Substitutions in a minibinder against tRNA pseudouridine synthase B

A phenylalanine on a helix of the target stood out at this site, an aromatic side chain in a neighborhood rich in lysine and arginine. The target was tRNA pseudouridine synthase B from Bacteroides thetaiotaomicron, and the binder was a helical miniprotein of 64 residues. All structures were modelled and all outcomes predicted from them, with nothing measured.

Target sequence: MNFKKGEVLFFNKPLGWTSFKVVGHVRYHICRRIGVKKLKVGHAGTLDPLATGVMILCTGKATKRIEEFQYHTKEYVATLRLGATTPSYDLEHEIDATYPTGHITRELVEETLTHFLGAIEQVPPAFSACMVDGKRAYELARKGEEVELKAKQLVIDEIELLECRLDDPEPTIRIRVVCSKGTYIRALARDIGEALQSGAHLTELIRTRVGDVRLEDCLDPEHFKEWIDRQEIENDEDNN

Starting binder, the initial lead: SIEEIYGEDPLQLASIYVGEIDEDTEKKRKKLVNKIIKELKKKGIDVPYEVINKVVLEYIKLSR

The predicted pose of the binder on its target:
């Protein structure tokens, strides 16, 4: 392996780790393994701290390929709790409202999910990557004020009901979603909950695929040191 | 979050360019932050210095 010439590495991001933590942890152990103080390491798309799954990192000269991976189609498996929302539509915040669920049947869920196939409009979650005003949206969000966000067009290529537990006191559905860059699954959960005349938020989110990269192709960041210690490192002599 | 407001480019550039410094000094950090801001402006993304500086500082901590 030659990390300065460039490597593309696949990681399964652990629950609770930021994308920053993955990059920093990997760079640290590579630098110690190959005896350098400098190495470019970048990621090809963030995951929320409460998400797990496929994260692609590029080292050295391979960091020029990051945009290539960023535009790949993504696959997610998401678990939605029906009948309750949080401000972020995930478990980062506590439940802020509850809704009836007694009218929700499997047939209603299946029918509702079909409405999200193809080109849809989605308002991003609490904070938007869309530029309303470069720093204005950021400043308003810091003050706890609601920022008005504009819907953006997205493509959902596939949406599949994997599991449906409606007789539970806390009803849930689990879905598989194949979508383009820029899709927020937290916002999808919100919109599905509303379409069911109820509410929803994520309780679990797994990115299972980026392009052709799947979870089984991924390294565990928590055991990366042991993995890199076993790798054969090319010795590029530099006479400078 | 920063990526929700400004997109992925600020975080991606920060992760890459923190790898170009071997020592965390205020001078090197300031140059790095300004380099990131300049590249973001070429892409039409205007991000406050303080926001990029915070991201860079976080990445430097995680790279130790």
């Amino acid at each position: 392996m030659n990390f300065k010439k460039g490597e593309v590495l696949f990681f399964n991001k652990p629950l609770g780790w930021t994308s920053f933590k993955v990059v920093g942890h990997v760079r640290y152990h590579i630098c110690r393994r190959i005896g350098v103080k400098k190495l470019k390491v970048g990621h090809a798309g963030t995951l929320d701290p409460l998400a797990t799954g496929v994260m692609i990192l590029c080292t050295g000269k391979a960091t020029k390929r990051i945009e290539e991976f960023q535009y790949h189609t993504k696959e997610y498996v998401a678990t939605l709790r029906l009948g309750a929302t949080t401000p972020s539509y995930d478990l980062e915040h506590e439940i802020d409202a509850t809704y009836p669920t007694g009218h929700i049947t499997r047939e209603l869920v299946e029918e509702t999910l079909t409405h999200f196939l193809g080109a849809i409009e989605q308002v991003p979650p609490a904070f938007s990557a869309c530029m309303v005003d470069g720093k204005r949206a950021y400043e308003l969000a810091r003050k706890g004020e609601e920022v008005e966000l504009k819907a953006k067009q997205l493509v959902i290529d596939e949406i599949e009901l994997l599991e449906c537990r409606l007789d539970d006191p806390e009803p849930t559905i689990r879905i598989r979603v194949v979508c383009s860059k820029g899709t927020y699954i937290r916002a999808l959960a919100r919109d599905i909950g509303e379409a069911l005349q109820s509410g929803a938020h994520l309780t679990e989110l797994i990115r299972t695929r980026v392009g052709d990269v799947r979870l089984e192709d991924c390294l565990d960041p928590e055991h990366f040191k042991e993995w890199i210690d076993r790798q054969e490192i090319e010795n590029d002599e530099d006479n400078n | 979050s920063i990526e929700e407001i400004y997109g992925e480019d600020p975080l991606q550039l920060a992760s890459i360019y923190v790898g170009e410094i071997d020592e965390d000094t205020e001078k090197k950090r300031k140059k790095l932050v300004n380099k990131i801001i300049k590249e973001l402006k070429k892409k039409g993304i205007d991000v406050p210095y303080e926001v990029i500086n915070k991201v860079v500082l976080e990445y430097i901590k995680l790279s130790r």

The first design combined I to R at position 5, Q to Y at position 12 and E to D at position 20. In this variant, predicted binding was far weaker than in the starting binder. Originally, binder I5 had rested against target Y138, Q12 had hydrogen-bonded to target Q70 and the H43 backbone, and E20 had formed a salt bridge with target K40. The variant could not be placed reliably, so its contacts offered no explanation, and it was dropped.

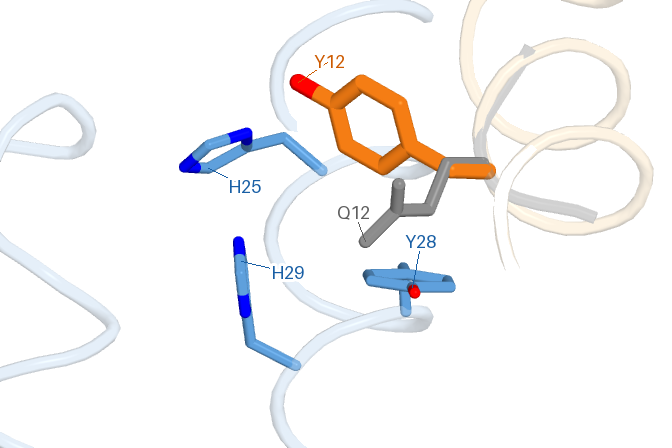
Q to Y at position 12, with the old binder laid onto the new pose, the old side chain gray, the new one orange and target H25, Y28 and H29 blue. Only one of the repeated predictions is pictured each time, with dashes for its possible hydrogen bonds; a bond that most other predictions lack is treated as absent in the text.

Next came Q to T at position 12 and L to E at position 62. Relative to the current lead, these strengthened the predicted association, and both were kept. On binder helix 2, the shorter T12 gave up target H43 but retained the contact with I66 and the hydrogen bond to Q70, a pairing that plausibly suited its methyl and hydroxyl groups. On helix 4, E62 lay against target F20 and K21 as the leucine had, perhaps helped by the nearby positive charge. Neither substitution could be credited alone.

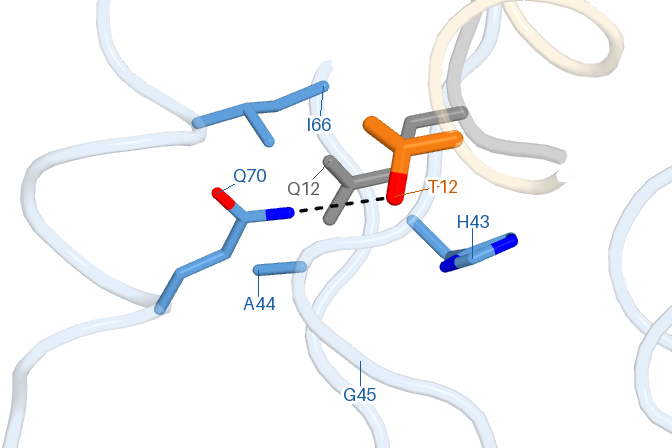
Q to T at position 12, with target H43, I66 and Q70.

With V to G at position 18, D to N at position 24 and V to I at position 55, the complex was expected to form more readily, and this design became the current lead. Binder V55 had only grazed target F20, whereas the larger isoleucine settled against it, as did binder A14 and S15. G18 lost the valine's faint contact with target R27, and position 24 stayed off the interface. Better burial of the aromatic ring seemed a likely reason, though no substitution was isolated.

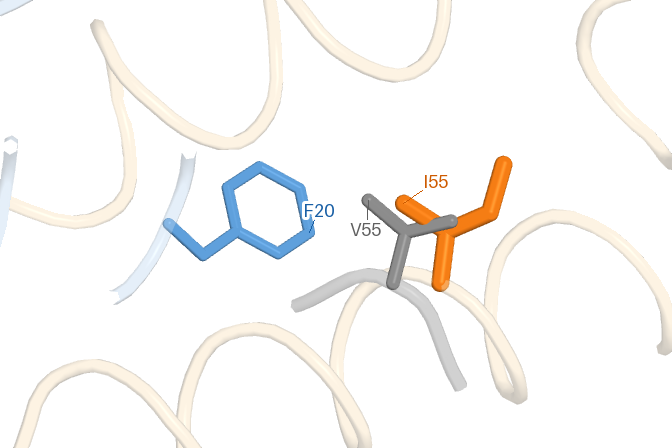
V to I at position 55, with target F20.

With K to Q at position 28 and N to D at position 53, the binder was predicted to grip the target slightly better, and both were carried forward. Neither position, on helices 3 and 4 respectively, touched the target steadily before or after, and binder E20 lost its salt bridge to target K40. The contacts did not explain the gain, although a more negative binder may have suited this basic site.

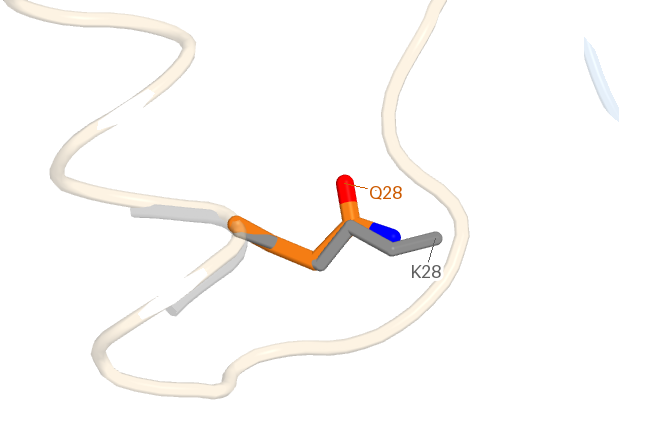
K to Q at position 28, with no target residue near enough to draw.

The pairing of S to T at position 15 and G to Y at position 19 was computed to be unfavorable for binding and was set aside. Like the serine, T15 met target F20 and V23 and hydrogen-bonded to the H43 backbone. Y19 spread over target R27, K38, L39 and K40, but the glycine's backbone hydrogen bond to L39 disappeared. That bond may have been worth more than the added surface.

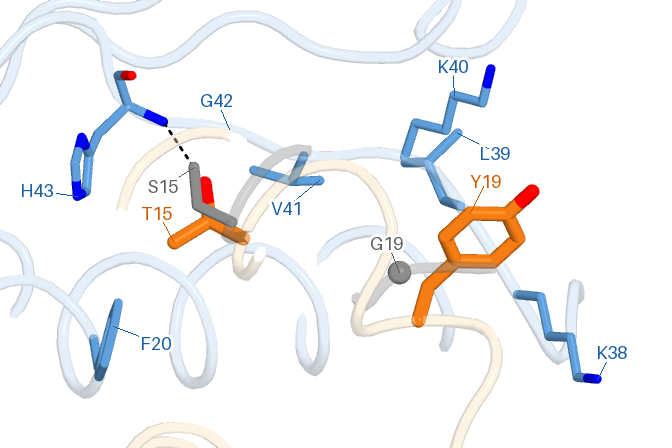
S to T at position 15 and G to Y at position 19, with target F20 and K38 through H43.

With L to M at position 11, G to D at position 19 and E to D at position 62, the modelled hold on the target was about the same, and the current lead stayed. M11 kept target F20 but lost T46. D19 hydrogen-bonded to the backbone of target L39 and K40, possibly standing in for the glycine's bond. D62 preserved the contacts E62 had by then adopted, touching target F20 and hydrogen-bonding to T18.

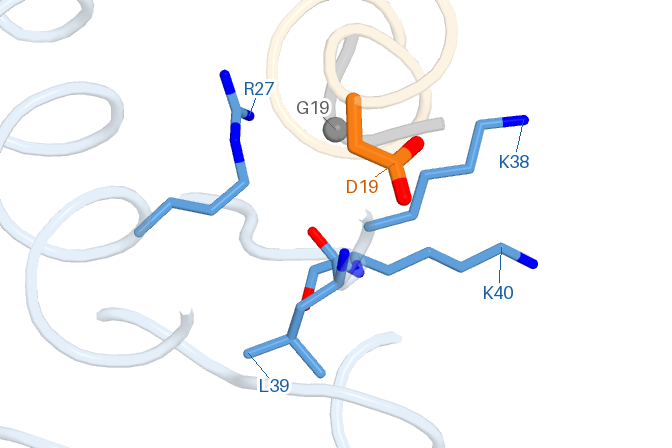
G to D at position 19, with target R27, K38, L39 and K40.

In the design with D to E at position 22 and S to F at position 63, predicted binding was weaker than in the current lead, and neither was kept. Binder loop residue D22 had leaned on target K38, while E22 formed a salt bridge with it and reached K37. S63 had skimmed target F20, G24 and R27, whereas F63 only brushed R27, and neighboring binder E62 lost target T18. The new salt bridge apparently did not offset that disturbance.

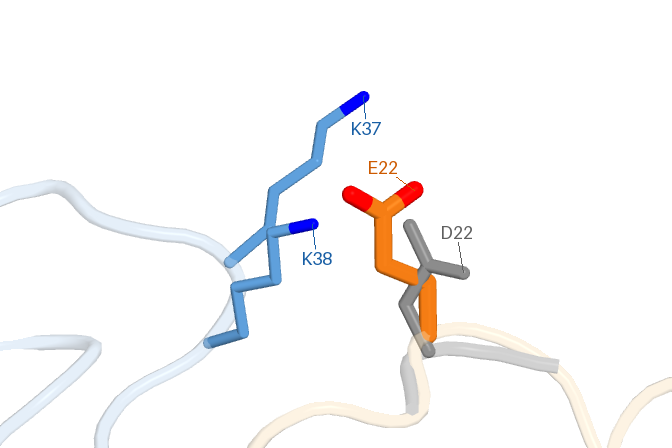
D to E at position 22, with target K37 and K38.

Relative to the current lead, T to Q at position 12 with D to W at position 22 weakened the predicted association, and the pair was dropped. The restored glutamine still hydrogen-bonded to target Q70 but lacked the threonine's contact with I66. W22 lay along target K37 and K38 without the aspartate's complementary charge. Either change could have been responsible.

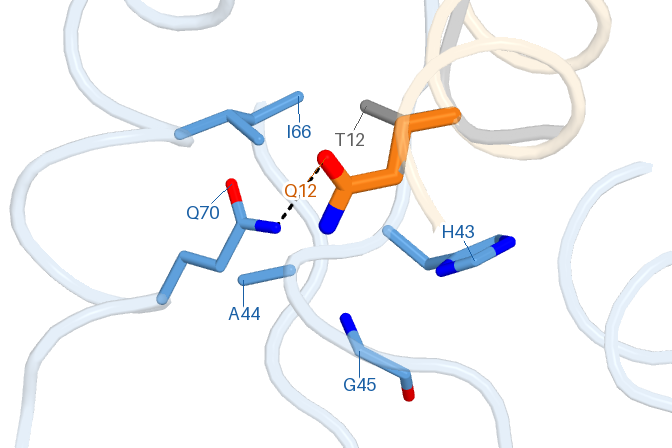
T to Q at position 12, with target H43, I66 and Q70.

Given A to F at position 14 and E to Y at position 20, the complex was expected to form far less readily, so the current lead stood. Binder A14 had sat against target F20, and binder E20 against target K40. No trustworthy arrangement emerged for the variant. Aromatic bulk may have crowded helix 2 out of the site, but there were no new contacts to check this against.

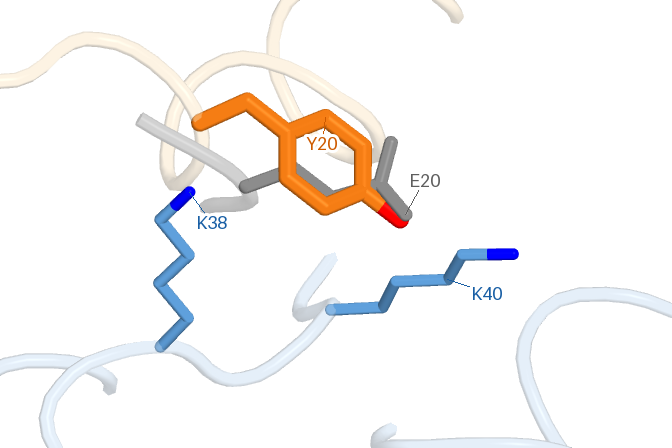
E to Y at position 20, with target K38 and K40.

With I to L at position 5 and V to Y at position 51, the binder was predicted to grip worse, and both were discarded. Neither position had a steady partner in the current lead. L5 now reached target F127 and A141, and Y51 reached A137 and L140. Meanwhile binder E4, E8 and T12 lost contact with target Y184, Q70 and I66 respectively, suggesting that new peripheral contacts had come at the expense of more useful ones.

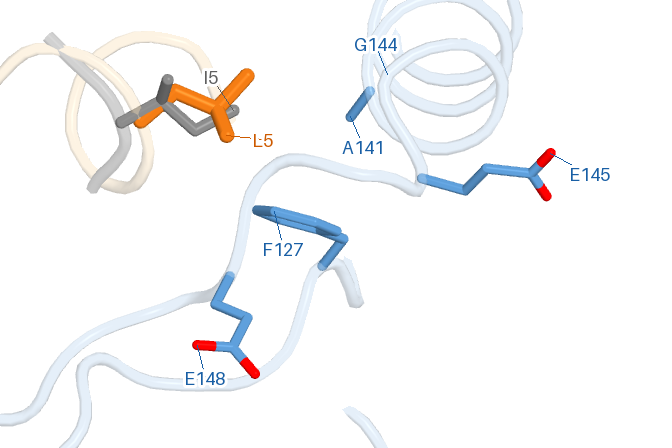
I to L at position 5, with target F127, A141 and G144.

Combining Y to N at position 6 with V to Y at position 51 was unfavorable for predicted binding, leaving the current lead in place. Binder Y6 had lightly touched target L140 and G144, while N6 met C130 and M131. Y51, unlike the valine, engaged target M131, G134 and K135, with a hydrogen bond to the G134 backbone. The binder shifted and its E4 left target P125 and Y184, which looked like a similar trade.

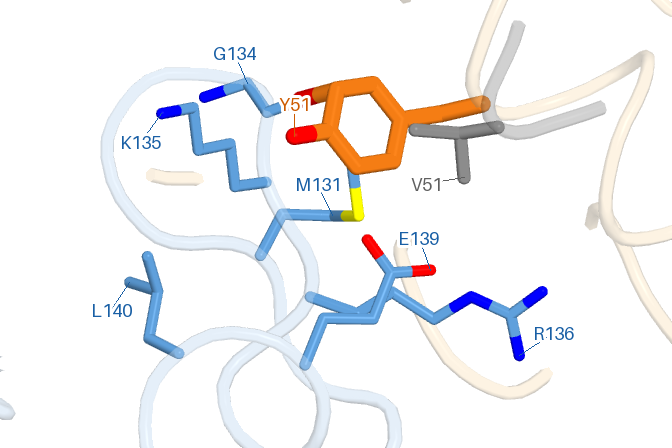
V to Y at position 51, with target M131, G134 and K135.

With I to R at position 5 and T to Y at position 12, the modelled hold loosened greatly, and the design was rejected. I5 had lacked a steady partner, T12 had engaged target I66 and Q70, and the variant found no dependable placement. Tyrosine may have been too large for that spot, but it had appeared with R5 both times, so their effects could not be separated.

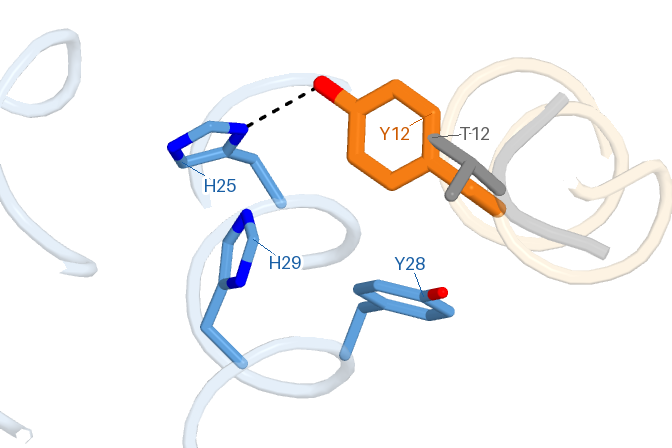
T to Y at position 12, with the old binder laid onto the new pose and target H25, Y28 and H29 drawn.

In the design with S to L at position 1 and S to I at position 15, predicted binding was far weaker than in the current lead, and neither was retained. S1 had only grazed target C130, while L1 covered it along with A126, F127 and A129. I15 still met target F20 and V23 but, having no hydroxyl, lost the hydrogen bond to the H43 backbone. Covering that polar backbone with a hydrocarbon side chain was a plausible cost.

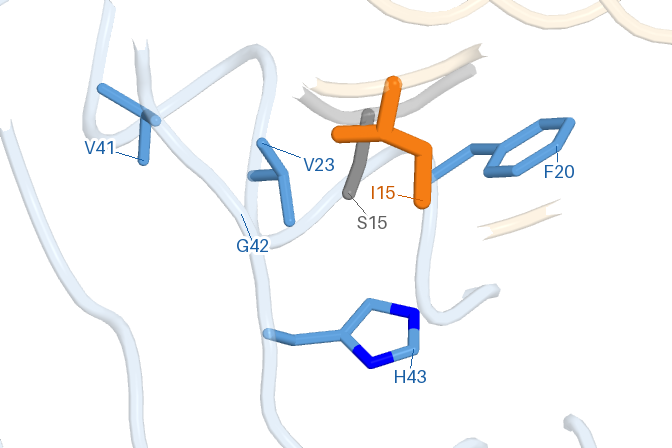
S to I at position 15, with target F20, V23 and H43.

Another design carried E to D at position 8, I to W at position 55 and R to N at position 64. Relative to the current lead, it greatly weakened the predicted association and was dropped. D8 exchanged target Q70 for G45 and hydrogen bonds to T46, W55 stayed on target F20, and N64 removed a like-charge pairing with target R27. However, binder I16 lost target T63, Y17 lost K40, and G19 lost its bond to L39. The bulky tryptophan or the shorter acid may have unseated helix 2.

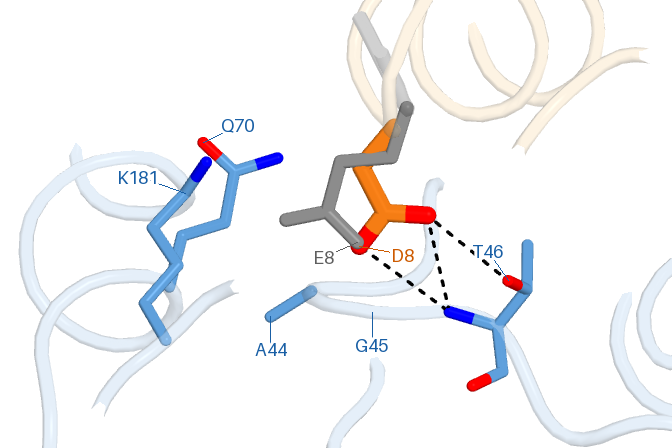
E to D at position 8, with target G45, T46 and Q70.

Given L to Y at position 11 and V to G at position 51, the complex was expected to form about as readily, and the current lead was retained. Y11 kept target F20 and lost T46, just as methionine had. G51 made only a glancing contact with target V132, where the valine had made no steady one.

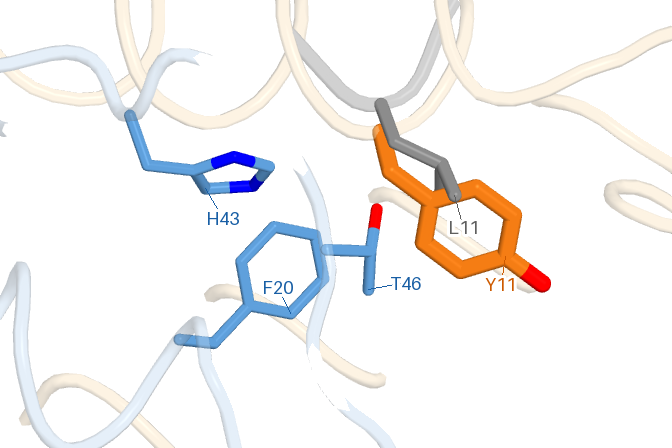
L to Y at position 11, with target F20, H43 and T46.

The best design overall was the fourth, which had accumulated T12, G18, N24, Q28, D53, I55 and E62. It was predicted to bind far better than the starting binder, and its interface was modelled with confidence.

Final binder: SIEEIYGEDPLTLASIYGGEIDENTEKQRKKLVNKIIKELKKKGIDVPYEVIDKIVLEYIKESR

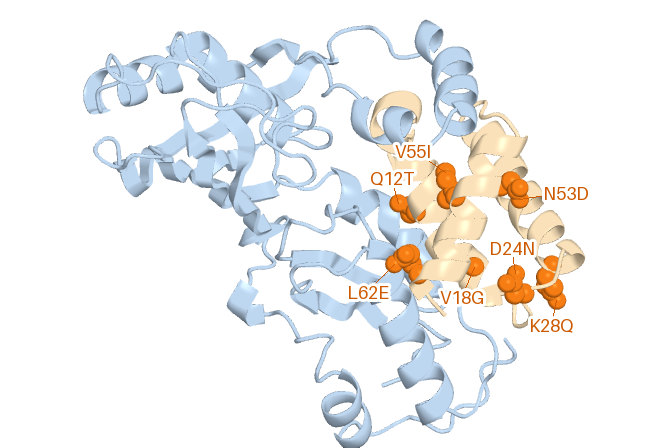
The whole final complex, with the target pale blue, the binder pale orange and side chains that differ from the start as orange spheres.

The predictions favored a binder that surrounded target F20, here with L11, A14 and S15 from helix 2 and I55, E58, Y59 and E62 from helix 4. Because substitutions always came in groups, individual preferences remained inferences. Position 11 accepted several large hydrophobic side chains, while 14 appeared to suit a small one, 55 a medium aliphatic one, and 62 an acid able to hydrogen-bond to target T18.

The favored polar contacts were a threonine at 12 beside target I66 and Q70, a small hydroxyl side chain at 15 for the target H43 backbone, and a glycine or aspartate at 19 bonded to the target L39 backbone. Binder I16 lay against target T63 and I66, while the acids E4, E20 and D22 faced target R186, K40 and K38. The predictions argued against designs with aromatic bulk at binder positions 12, 14, 19, 20, 22, 51, 55 or 63, and against gaining peripheral contacts at the cost of those made by helix 2.